Antibody Fv designs against translation initiation factor IF-3

Target, IF-3 from Eubacteriales (possibly a single domain of the protein): MIIKEQQINEQIRDKEIRLIGEEGEQLGIMSAKDAQNLASSKNLDLVKISPNSNPPVCKIMDYGKYKYEIAKKEKESKKNKKSYL

Starting Fv, VH and VL: VH: DVQLQESGPSLVKPSQTLSLTCSVTGDSDGDFVASWIRKFPGNRLEYMGYVNSDGDAYYNPSLKSRISITRDTSKNQYYLDLNSVTTEDTATYYCANLALYYWGQGTLVTVSA VL: DIVLTQSPATLSVTPGNSVSLSCRASQSIGKVLHWYQQKSHESPRLLIKFATTLLSGIPSRFSGSGSGTDFTLSINSVETEDFGMYFCQQNLDLPLTFGGGTKLEIK

Backbone model:
């Protein structure tokens, strides 16, 4: 039940991952170190989005912005539900 | 630095199982993802598969049910088993990490009657 | 499977001259292509990752270029230690695949 929080950056213990770029492009299989370096060079985060895949799938994104947008959408969804009544 | 070394018999008879060991040093976490690759006479390279740190494997469909890749985390060792070999399985066998950055020195296995 | 085609199969060169080795992918692989050198009785050595990134300790006379389907490994002023086999390899999709190799030999 605590699995909803995604691992990011140094929290990712996997040594080898599949990387998805910030625009959704496939960047292939690489070391987590190389993936982290790429994310850091863009001032972005490495986020494990599919921990149960083999290899695990990570994505480059602004995780703070991503979490903000998720929270914003949940707030608007609750507001729209009330309007529908 | 990660170091890899393959070991096992250099001669295997047709129909037997080819069994090799990859010993890994310089990776103290036991999180290594081991791949196996072979190079045939004539310089063709074939990716065989890998086993991850959880023991889950991927196998090249070209090898189907003949291949098994396993690990022993307590020994930091990774194993290749190739069943029902023929002379066409004669090759130099390498272990490497999944991304193929680090390679072992390779071991030549000859399949001959 | 993604097929990588290397050309030429053999390159004969006098030390001091420059060469280019070609690798062509059967479909776009972006820049997810690696170059390896393999000398006689040795394991493959990674020279360049992601088409253009030279690994630490590899001489600067080596360089890589290309993206999508067409890739080139260049060696400026070939030295005698550079002779051997060169392979390209795609790391985009499983199974990982290799080119057939280019043999670089002394003229």
């Amino acid at each position: 039940m605590i699995i909803k929080e995604q691992q990011i950056n140094e929290q990712i213990r996997d040594k080898e991952i599949r990387l998805i770029g910030e625009e959704g492009e496939q960047l292939g299989i690489m070391s987590a170190k190389d993936a982290q370096n790429l994310a850091s060079s863009k001032n972005l985060d490495l986020v494990k989005i599919s921990p149960n895949s083999n290899p695990p799938v990570c994505k480059i994104m602004d995780y703070g912005k991503y979490k903000y947008e998720i929270a914003k959408k949940e707030k608007e969804s609750k507001k729209n539900k009330k309007s529908y009544l | 630095d990660v170091q890899l070394q393959e070991s096992g018999p250099s001669l295997v008879k047709p129909s037997q199982t080819l069994s090799l060991t990859c010993s890994v040093t310089g990776d103290s976490d036991g999180d290594f993802v081991a791949s196996w690759i072979r190079k045939f006479p004539g310089n063709r390279l074939e990716y065989m598969g890998y086993v991850n740190s959880d023991g889950d494997a991927y196998y090249n469909p070209s090898l189907k049910s003949r291949i098994s890749i396993t690990r022993d985390t307590s020994k930091n060792q990774y194993y290749l088993d190739l069943n029902s070999v023929t002379t066409e399985d004669t090759a130099t066998y390498y272990c490497a990490n999944l991304a193929l950055y680090y390679w072992g020195q390779g071991t030549l296995v000859t399949v001959s009657a | 499977d993604i097929v990588l085609t290397q050309s030429p199969a053999t390159l004969s060169v006098t030390p001091g001259n420059s060469v280019s080795l070609s690798c062509r992918a059967s479909q776009s692989i972006g820049k997810v292509l690696h170059w390896y050198q393999q000398k006689s009785h040795e394991s493959p050595r990674l020279l360049i990752k992601f088409a253009t990134t030279l690994l630490s300790g590899i001489p600067s006379r080596f360089s890589g270029s290309g993206s999508g389907t067409d890739f080139t490994l260049s060696i400026n002023s070939v030295e005698t230690e550079d002779f051997g086999m060169y392979f390209c390899q795609q790391n985009l999709d499983l199974p990982l695949t290799f080119g057939g190799g280019t043999k670089l030999e002394i003229k």

The site on the target consists of strand residues E16, R18, L27, G28, I29, M30 and S31, loop residues K15, Q26, N54 and P55, and the helix residue K33. It combines charged side chains with hydrophobic ones and with backbone that is available for hydrogen bonding. Numbering runs sequentially along each chain. Binder residues are marked VH or VL, and unmarked residues belong to the target.

In the starting design, VH L98 of CDR-H3 rests against target E16 and I29, and VL V32 of CDR-L1 lies against L27. CDR-L3 supplies the rest. VL N91 hydrogen bonds to the backbone of I29, VL L92 touches Q26 and bonds to R18 through its own backbone, VL D93 forms a salt bridge with R18, and VL L94 leans on I29.

All structures and effects on binding here are computed estimates, with no experimental test behind them. Each design is made from the template, meaning the best design up to that point, and is compared with it.

Design 1. The predicted affinity of the VH V33T variant, set against the starting template, comes out ahead. This CDR-H1 position only grazes target E16, whether it holds valine or threonine, so the contacts alone do not explain the gain. Threonine keeps the size and branching of valine but trades a methyl for a hydroxyl, which is plausibly a more comfortable neighbor for a glutamate carboxylate. VH V33T is carried forward in the template.

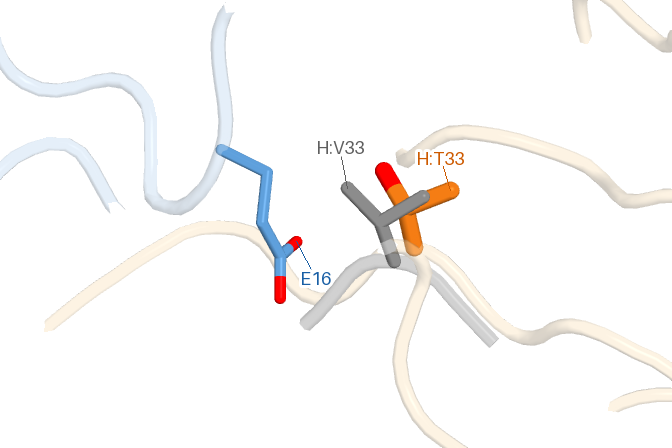
VH V33T beside target E16, with the old side chain in gray, the new one in orange and the target in blue. In every panel, a dashed line is a polar contact in that particular model; the text goes by what most predictions agree on, which may be fewer bonds.

Design 2. The VH N52V variant looks, in the model, like a far worse binder than the template. The asparagine, in CDR-H2, hydrogen bonds to target N54. Valine still reaches that loop residue, but its side chain can neither donate nor accept a hydrogen bond. The likely cost is that a polar pairing gives way to a hydrocarbon pressed against an amide. The template keeps VH N52.

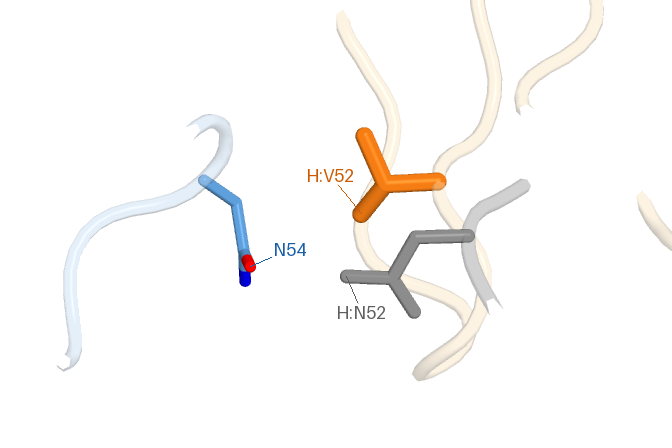
VH N52V with target N54.

Design 3. Incorporating VH L98Y is predicted to reduce affinity sharply. In the template, this CDR-H3 leucine nestles against target E16, I29 and P55. With tyrosine there, the Fv cannot be placed on the target with any certainty, so there are no new contacts to interpret. A reasonable inference is that the space suits a compact aliphatic side chain and cannot take a long, rigid ring. The mutation is dropped.

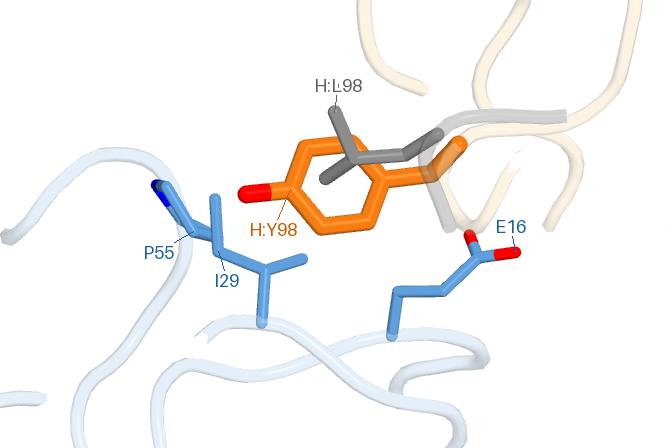
VH L98Y laid onto the template's pose, with target E16, I29 and P55.

Design 4. After VH N97D, the computed affinity for the target is about the same. The CDR-H3 asparagine hydrogen bonds to target E16, whereas the aspartate has no lasting contact with the target. That fits the chemistry, since an amide can donate a hydrogen bond to a carboxylate and another carboxylate normally cannot. The unchanged outcome suggests that this bond contributes little, or that its loss is offset elsewhere. The template stays as it is.

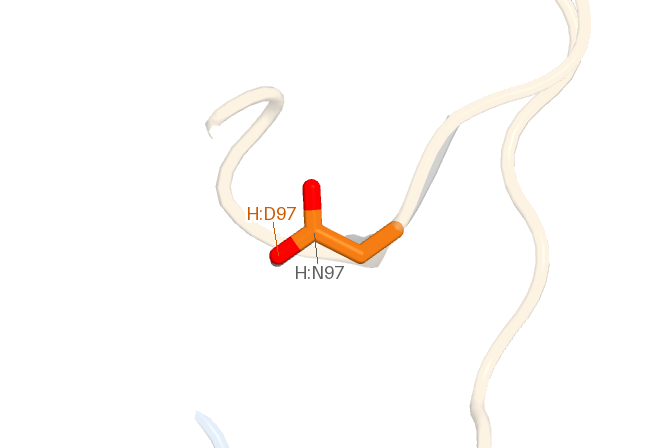
VH N97D, with the template binder laid onto the new pose and no target residue close enough to draw.

Design 5. For VL V32T, the prediction is a probable loss in affinity. Both valine and threonine at this CDR-L1 position sit against target L27, so the contact survives and only its character changes. A hydroxyl next to a leucine probably gives up water without finding a polar partner in return. The same substitution is favorable in design 1, where the neighbor is a glutamate, which shows how much its value depends on the surface it faces. VL V32 is retained.

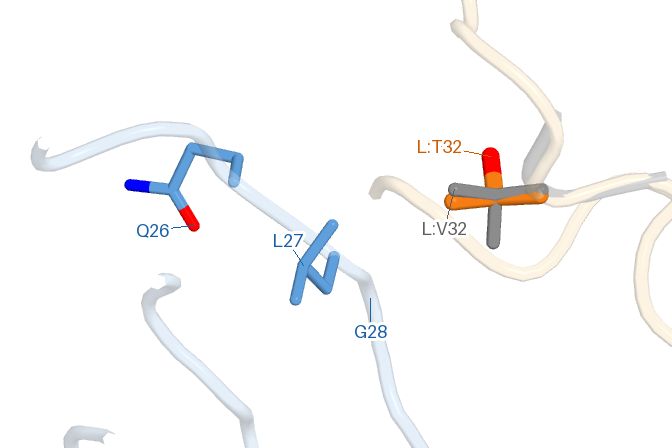
VL V32T with target Q26, L27 and G28.

Design 6. Variant VH T33L behaves in the model as a severely compromised binder. Where the CDR-H1 threonine only brushes target E16, leucine presses against it. The extra contact brings no benefit, presumably because it crowds a charged group with hydrocarbon. Threonine, valine and leucine fall in that order at this position, consistent with a preference for a small side chain that has a polar group. The template keeps VH T33.

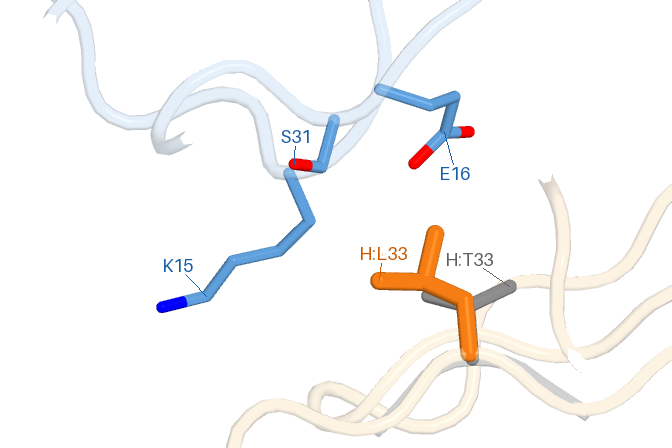
VH T33L, with the template binder laid onto the new pose, near target K15, E16 and S31.

Design 7. The predicted affinity of the VH L98R variant comes out far behind that of the template. An arginine might seem a natural partner for target E16, but the leucine it replaces also lies against the nonpolar I29 and P55, and the variant yields no reliable model of the complex. Tyrosine and arginine differ greatly in chemistry, yet both are larger and more polar than leucine. Their shared outcome suggests that this CDR-H3 position depends on a snug hydrophobic fit. VH L98 stays.

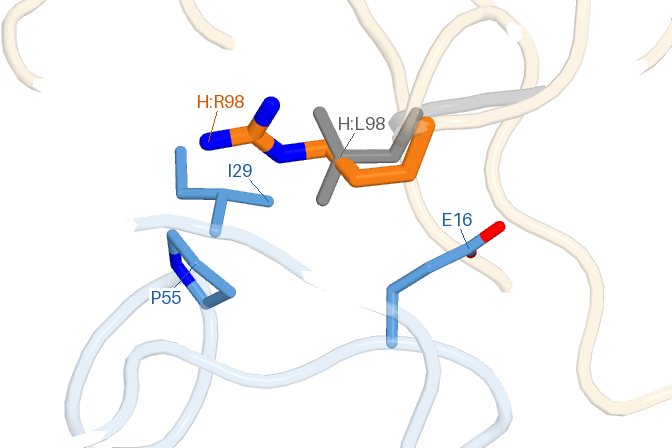
VH L98R laid onto the template's pose, with target E16, I29 and P55.

Design 8. The VH D27Q variant looks like a better binder than the template in the prediction. The CDR-H1 aspartate forms a salt bridge with target K15, while the glutamine makes no consistent contact with the target, so the contacts at this position do not account for the gain. One possibility is that removing a charge from an acidic loop lets its other residues settle more favorably around the lysine. VH D27Q joins VH V33T in the template.

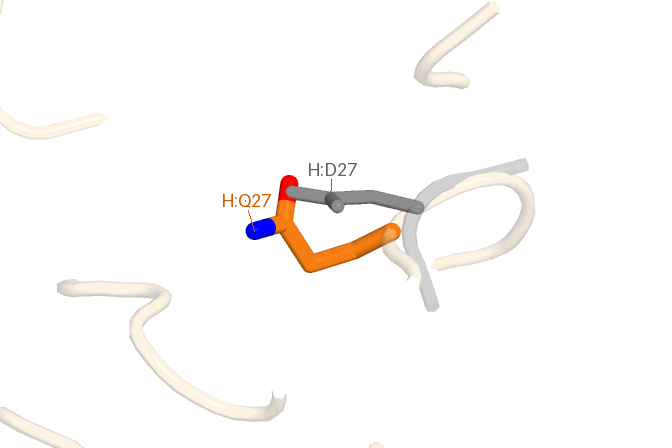
VH D27Q, with the template binder laid onto the new pose and no target residue near enough to show.

Design 9. Incorporating VH N52V, this time into the updated template, is expected to reduce affinity greatly. The CDR-H2 asparagine now has different neighbors from those in design 2: it lies against target K15 and E16 and hydrogen bonds to E16. With valine, the model no longer settles on a trustworthy binding arrangement. In both settings the asparagine serves a polar partner, so its hydrogen-bonding amide is probably what matters. The mutation is again set aside.

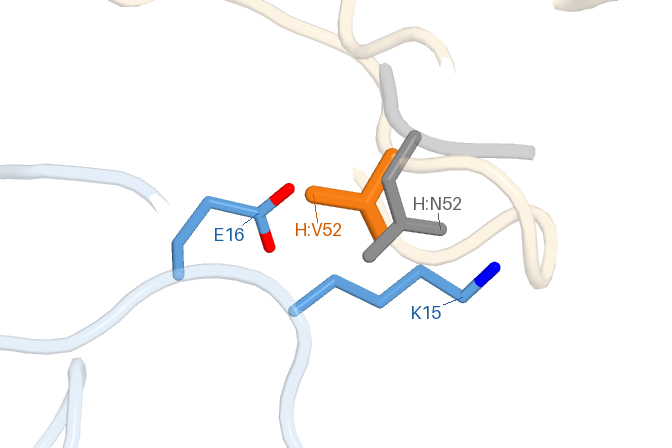
VH N52V laid onto the template's pose, with target K15 and E16.

Design 10. After VH D29Q, the modeled affinity for the target is much lower. The CDR-H1 aspartate forms a salt bridge with K33 on the target's helix, and the neutral glutamine holds no stable contact in its place. The effect spreads, as VH D54 stops resting against target K15 and VH L98 loses touch with S31. This salt bridge therefore appears to help seat the heavy chain, unlike the one given up by the same substitution in design 8. VH D29 is kept.

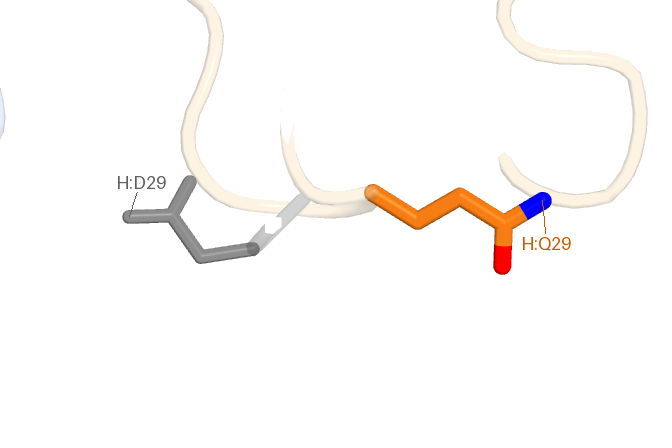
VH D29Q, with the template binder laid onto the new pose and no target residue within drawing range.

Design 11. The prediction for VL L94F is probably a large loss in affinity. The CDR-L3 leucine lies against target I29, and with phenylalanine the placement of the Fv becomes uncertain. Both side chains are hydrophobic, so size and shape are the likelier cause. A broad, flat ring may not fit where a branched aliphatic group meets the isoleucine. The template is unchanged.

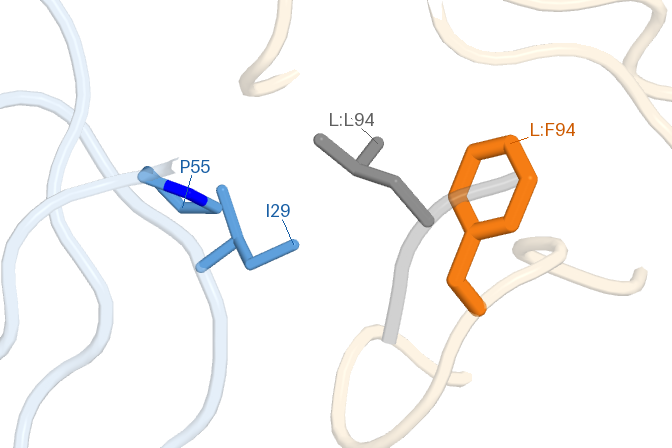
VL L94F with target I29 and P55.

Design 12. Variant VH D29H is modeled as a badly compromised binder. The salt bridge from CDR-H1 to target K33 disappears, the histidine instead makes a backbone hydrogen bond with K15, and the Fv shifts on the target. VH Y50 leaves E16 for target N54, touching it and hydrogen bonding to it, including to its backbone. Meanwhile VH D31 loses its salt bridge with K15, and VH T33 loses the hydrogen bond it makes to E16 in the current template. The new contacts apparently do not repay these losses. Neither glutamine nor histidine supplies a negative charge, which points to the charge as the reason to keep VH D29.

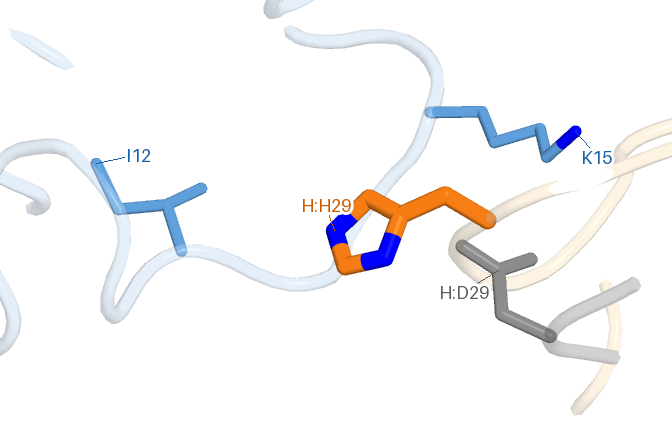
VH D29H, with the template binder laid onto the new pose, near target I12 and K15.

Design 13. Set against the template, the computed affinity of the VL L96K variant comes out behind. This CDR-L3 leucine makes only a glancing contact with target I29, and lysine has no persistent contact at all. So small a change in contacts explains little. The position typically lies near the junction of VH and VL, where a charge could be awkward to bury and might disturb the neighboring loops. VL L96 remains.

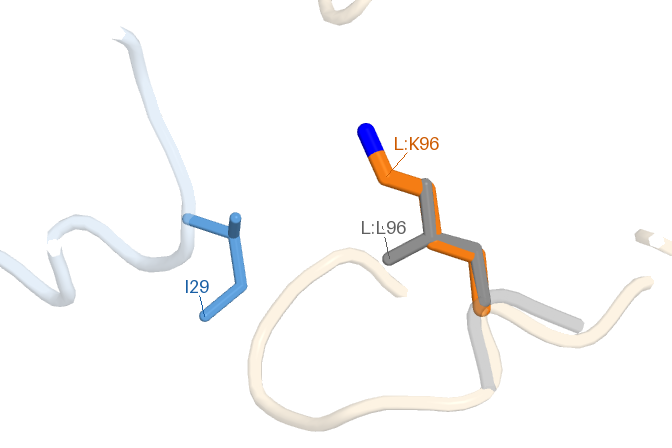
VL L96K with target I29.

Design 14. The VL N91Y variant is predicted to be a better binder than the template. The CDR-L3 asparagine hydrogen bonds to the backbone of target I29 through both its main chain and its side chain. Tyrosine keeps the main-chain bond, gives up the other and lies against G28, which VL V32 now also touches. Glycine has no side chain, so it plausibly leaves a flat stretch of strand that a ring can cover, a gain that seems to outweigh the lost bond. VL N91Y is carried forward.

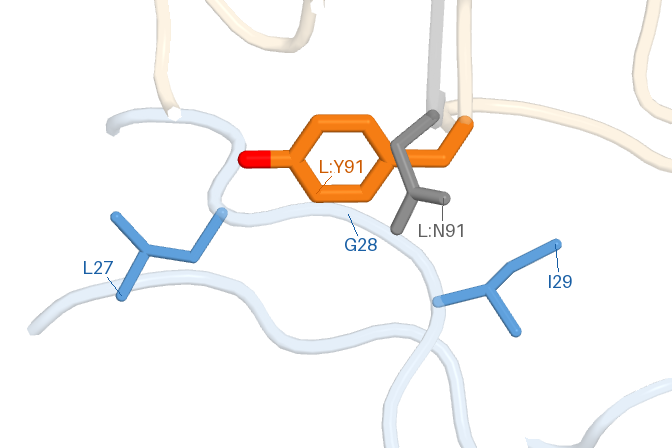
VL N91Y with target L27, G28 and I29.

Design 15. Incorporating VH Y50I is predicted to cut affinity heavily. The CDR-H2 tyrosine rests against target E16, and the isoleucine variant gives no dependable model of the bound state. The shorter side chain may fail to reach the glutamate or to support the residues around it, though one substitution cannot separate the role of the ring from that of the hydroxyl. The template keeps VH Y50.

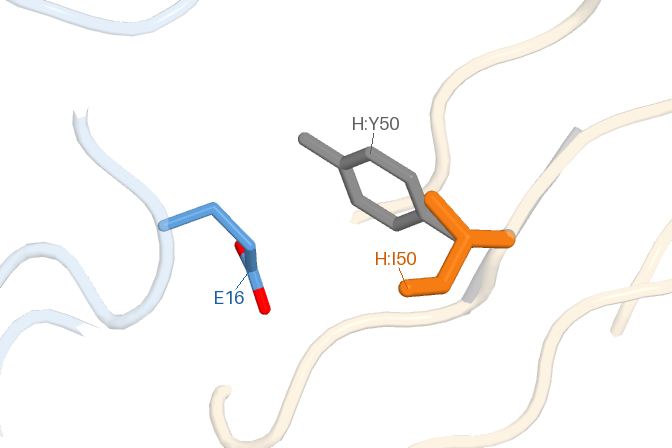
VH Y50I laid onto the template's pose, with target E16.

The best design overall is design 14, which carries VH V33T + VH D27Q + VL N91Y. It is predicted to bind far better than the starting Fv, and its interface is modeled with confidence.

Final sequence: VH: DVQLQESGPSLVKPSQTLSLTCSVTGQSDGDFTASWIRKFPGNRLEYMGYVNSDGDAYYNPSLKSRISITRDTSKNQYYLDLNSVTTEDTATYYCANLALYYWGQGTLVTVSA VL: DIVLTQSPATLSVTPGNSVSLSCRASQSIGKVLHWYQQKSHESPRLLIKFATTLLSGIPSRFSGSGSGTDFTLSINSVETEDFGMYFCQQYLDLPLTFGGGTKLEIK

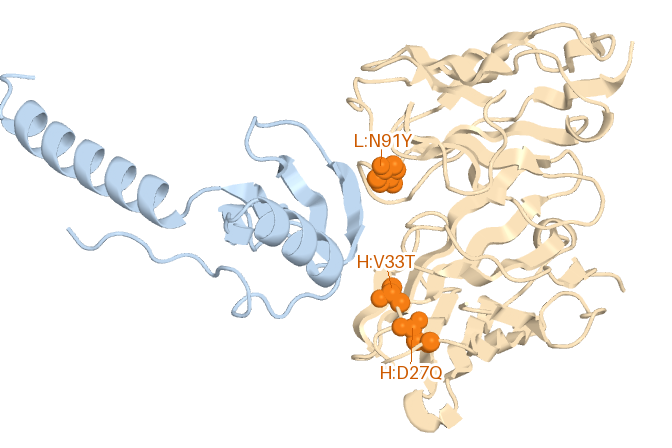
The whole final complex, with the target in pale blue, the binder in pale orange and the side chains that differ from the start as orange spheres.

On the heavy-chain side, the predictions favor polar and acidic partners for the target's charged residues. E16 takes hydrogen bonds from the small VH T33 and from VH N52, with the ring of VH Y50 alongside. K33 calls for the negative charge of VH D29. K15 is held by salt bridges from VH D31 and VH D54 and a hydrogen bond from VH S53, although none of these is tested by mutation. Not every polar contact is needed: glutamine is preferred to aspartate at VH 27, and VH 97 accepts either asparagine or aspartate.

Along the target strand from L27 to S31, the predictions favor closely fitted nonpolar side chains. These are valine at VL 32 against L27, leucine at VL 94 against I29 and P55, and leucine at VH 98, which in the final model meets E16, M30 and S31. Added bulk is favored at VL 91, where tyrosine covers G28 while its backbone stays bonded to I29. The contacts of VL F50 with L27, VL L92 with Q26 and VL D93 with R18 complete the interface and are also untested.

The predictions argue against aliphatic replacements at VH 33, VH 50 and VH 52 around E16, against removing the charge at VH 29, and against aromatic rings at VH 98 or VL 94. They also disfavor a hydroxyl at VL 32 and a positive charge at VH 98 or VL 96.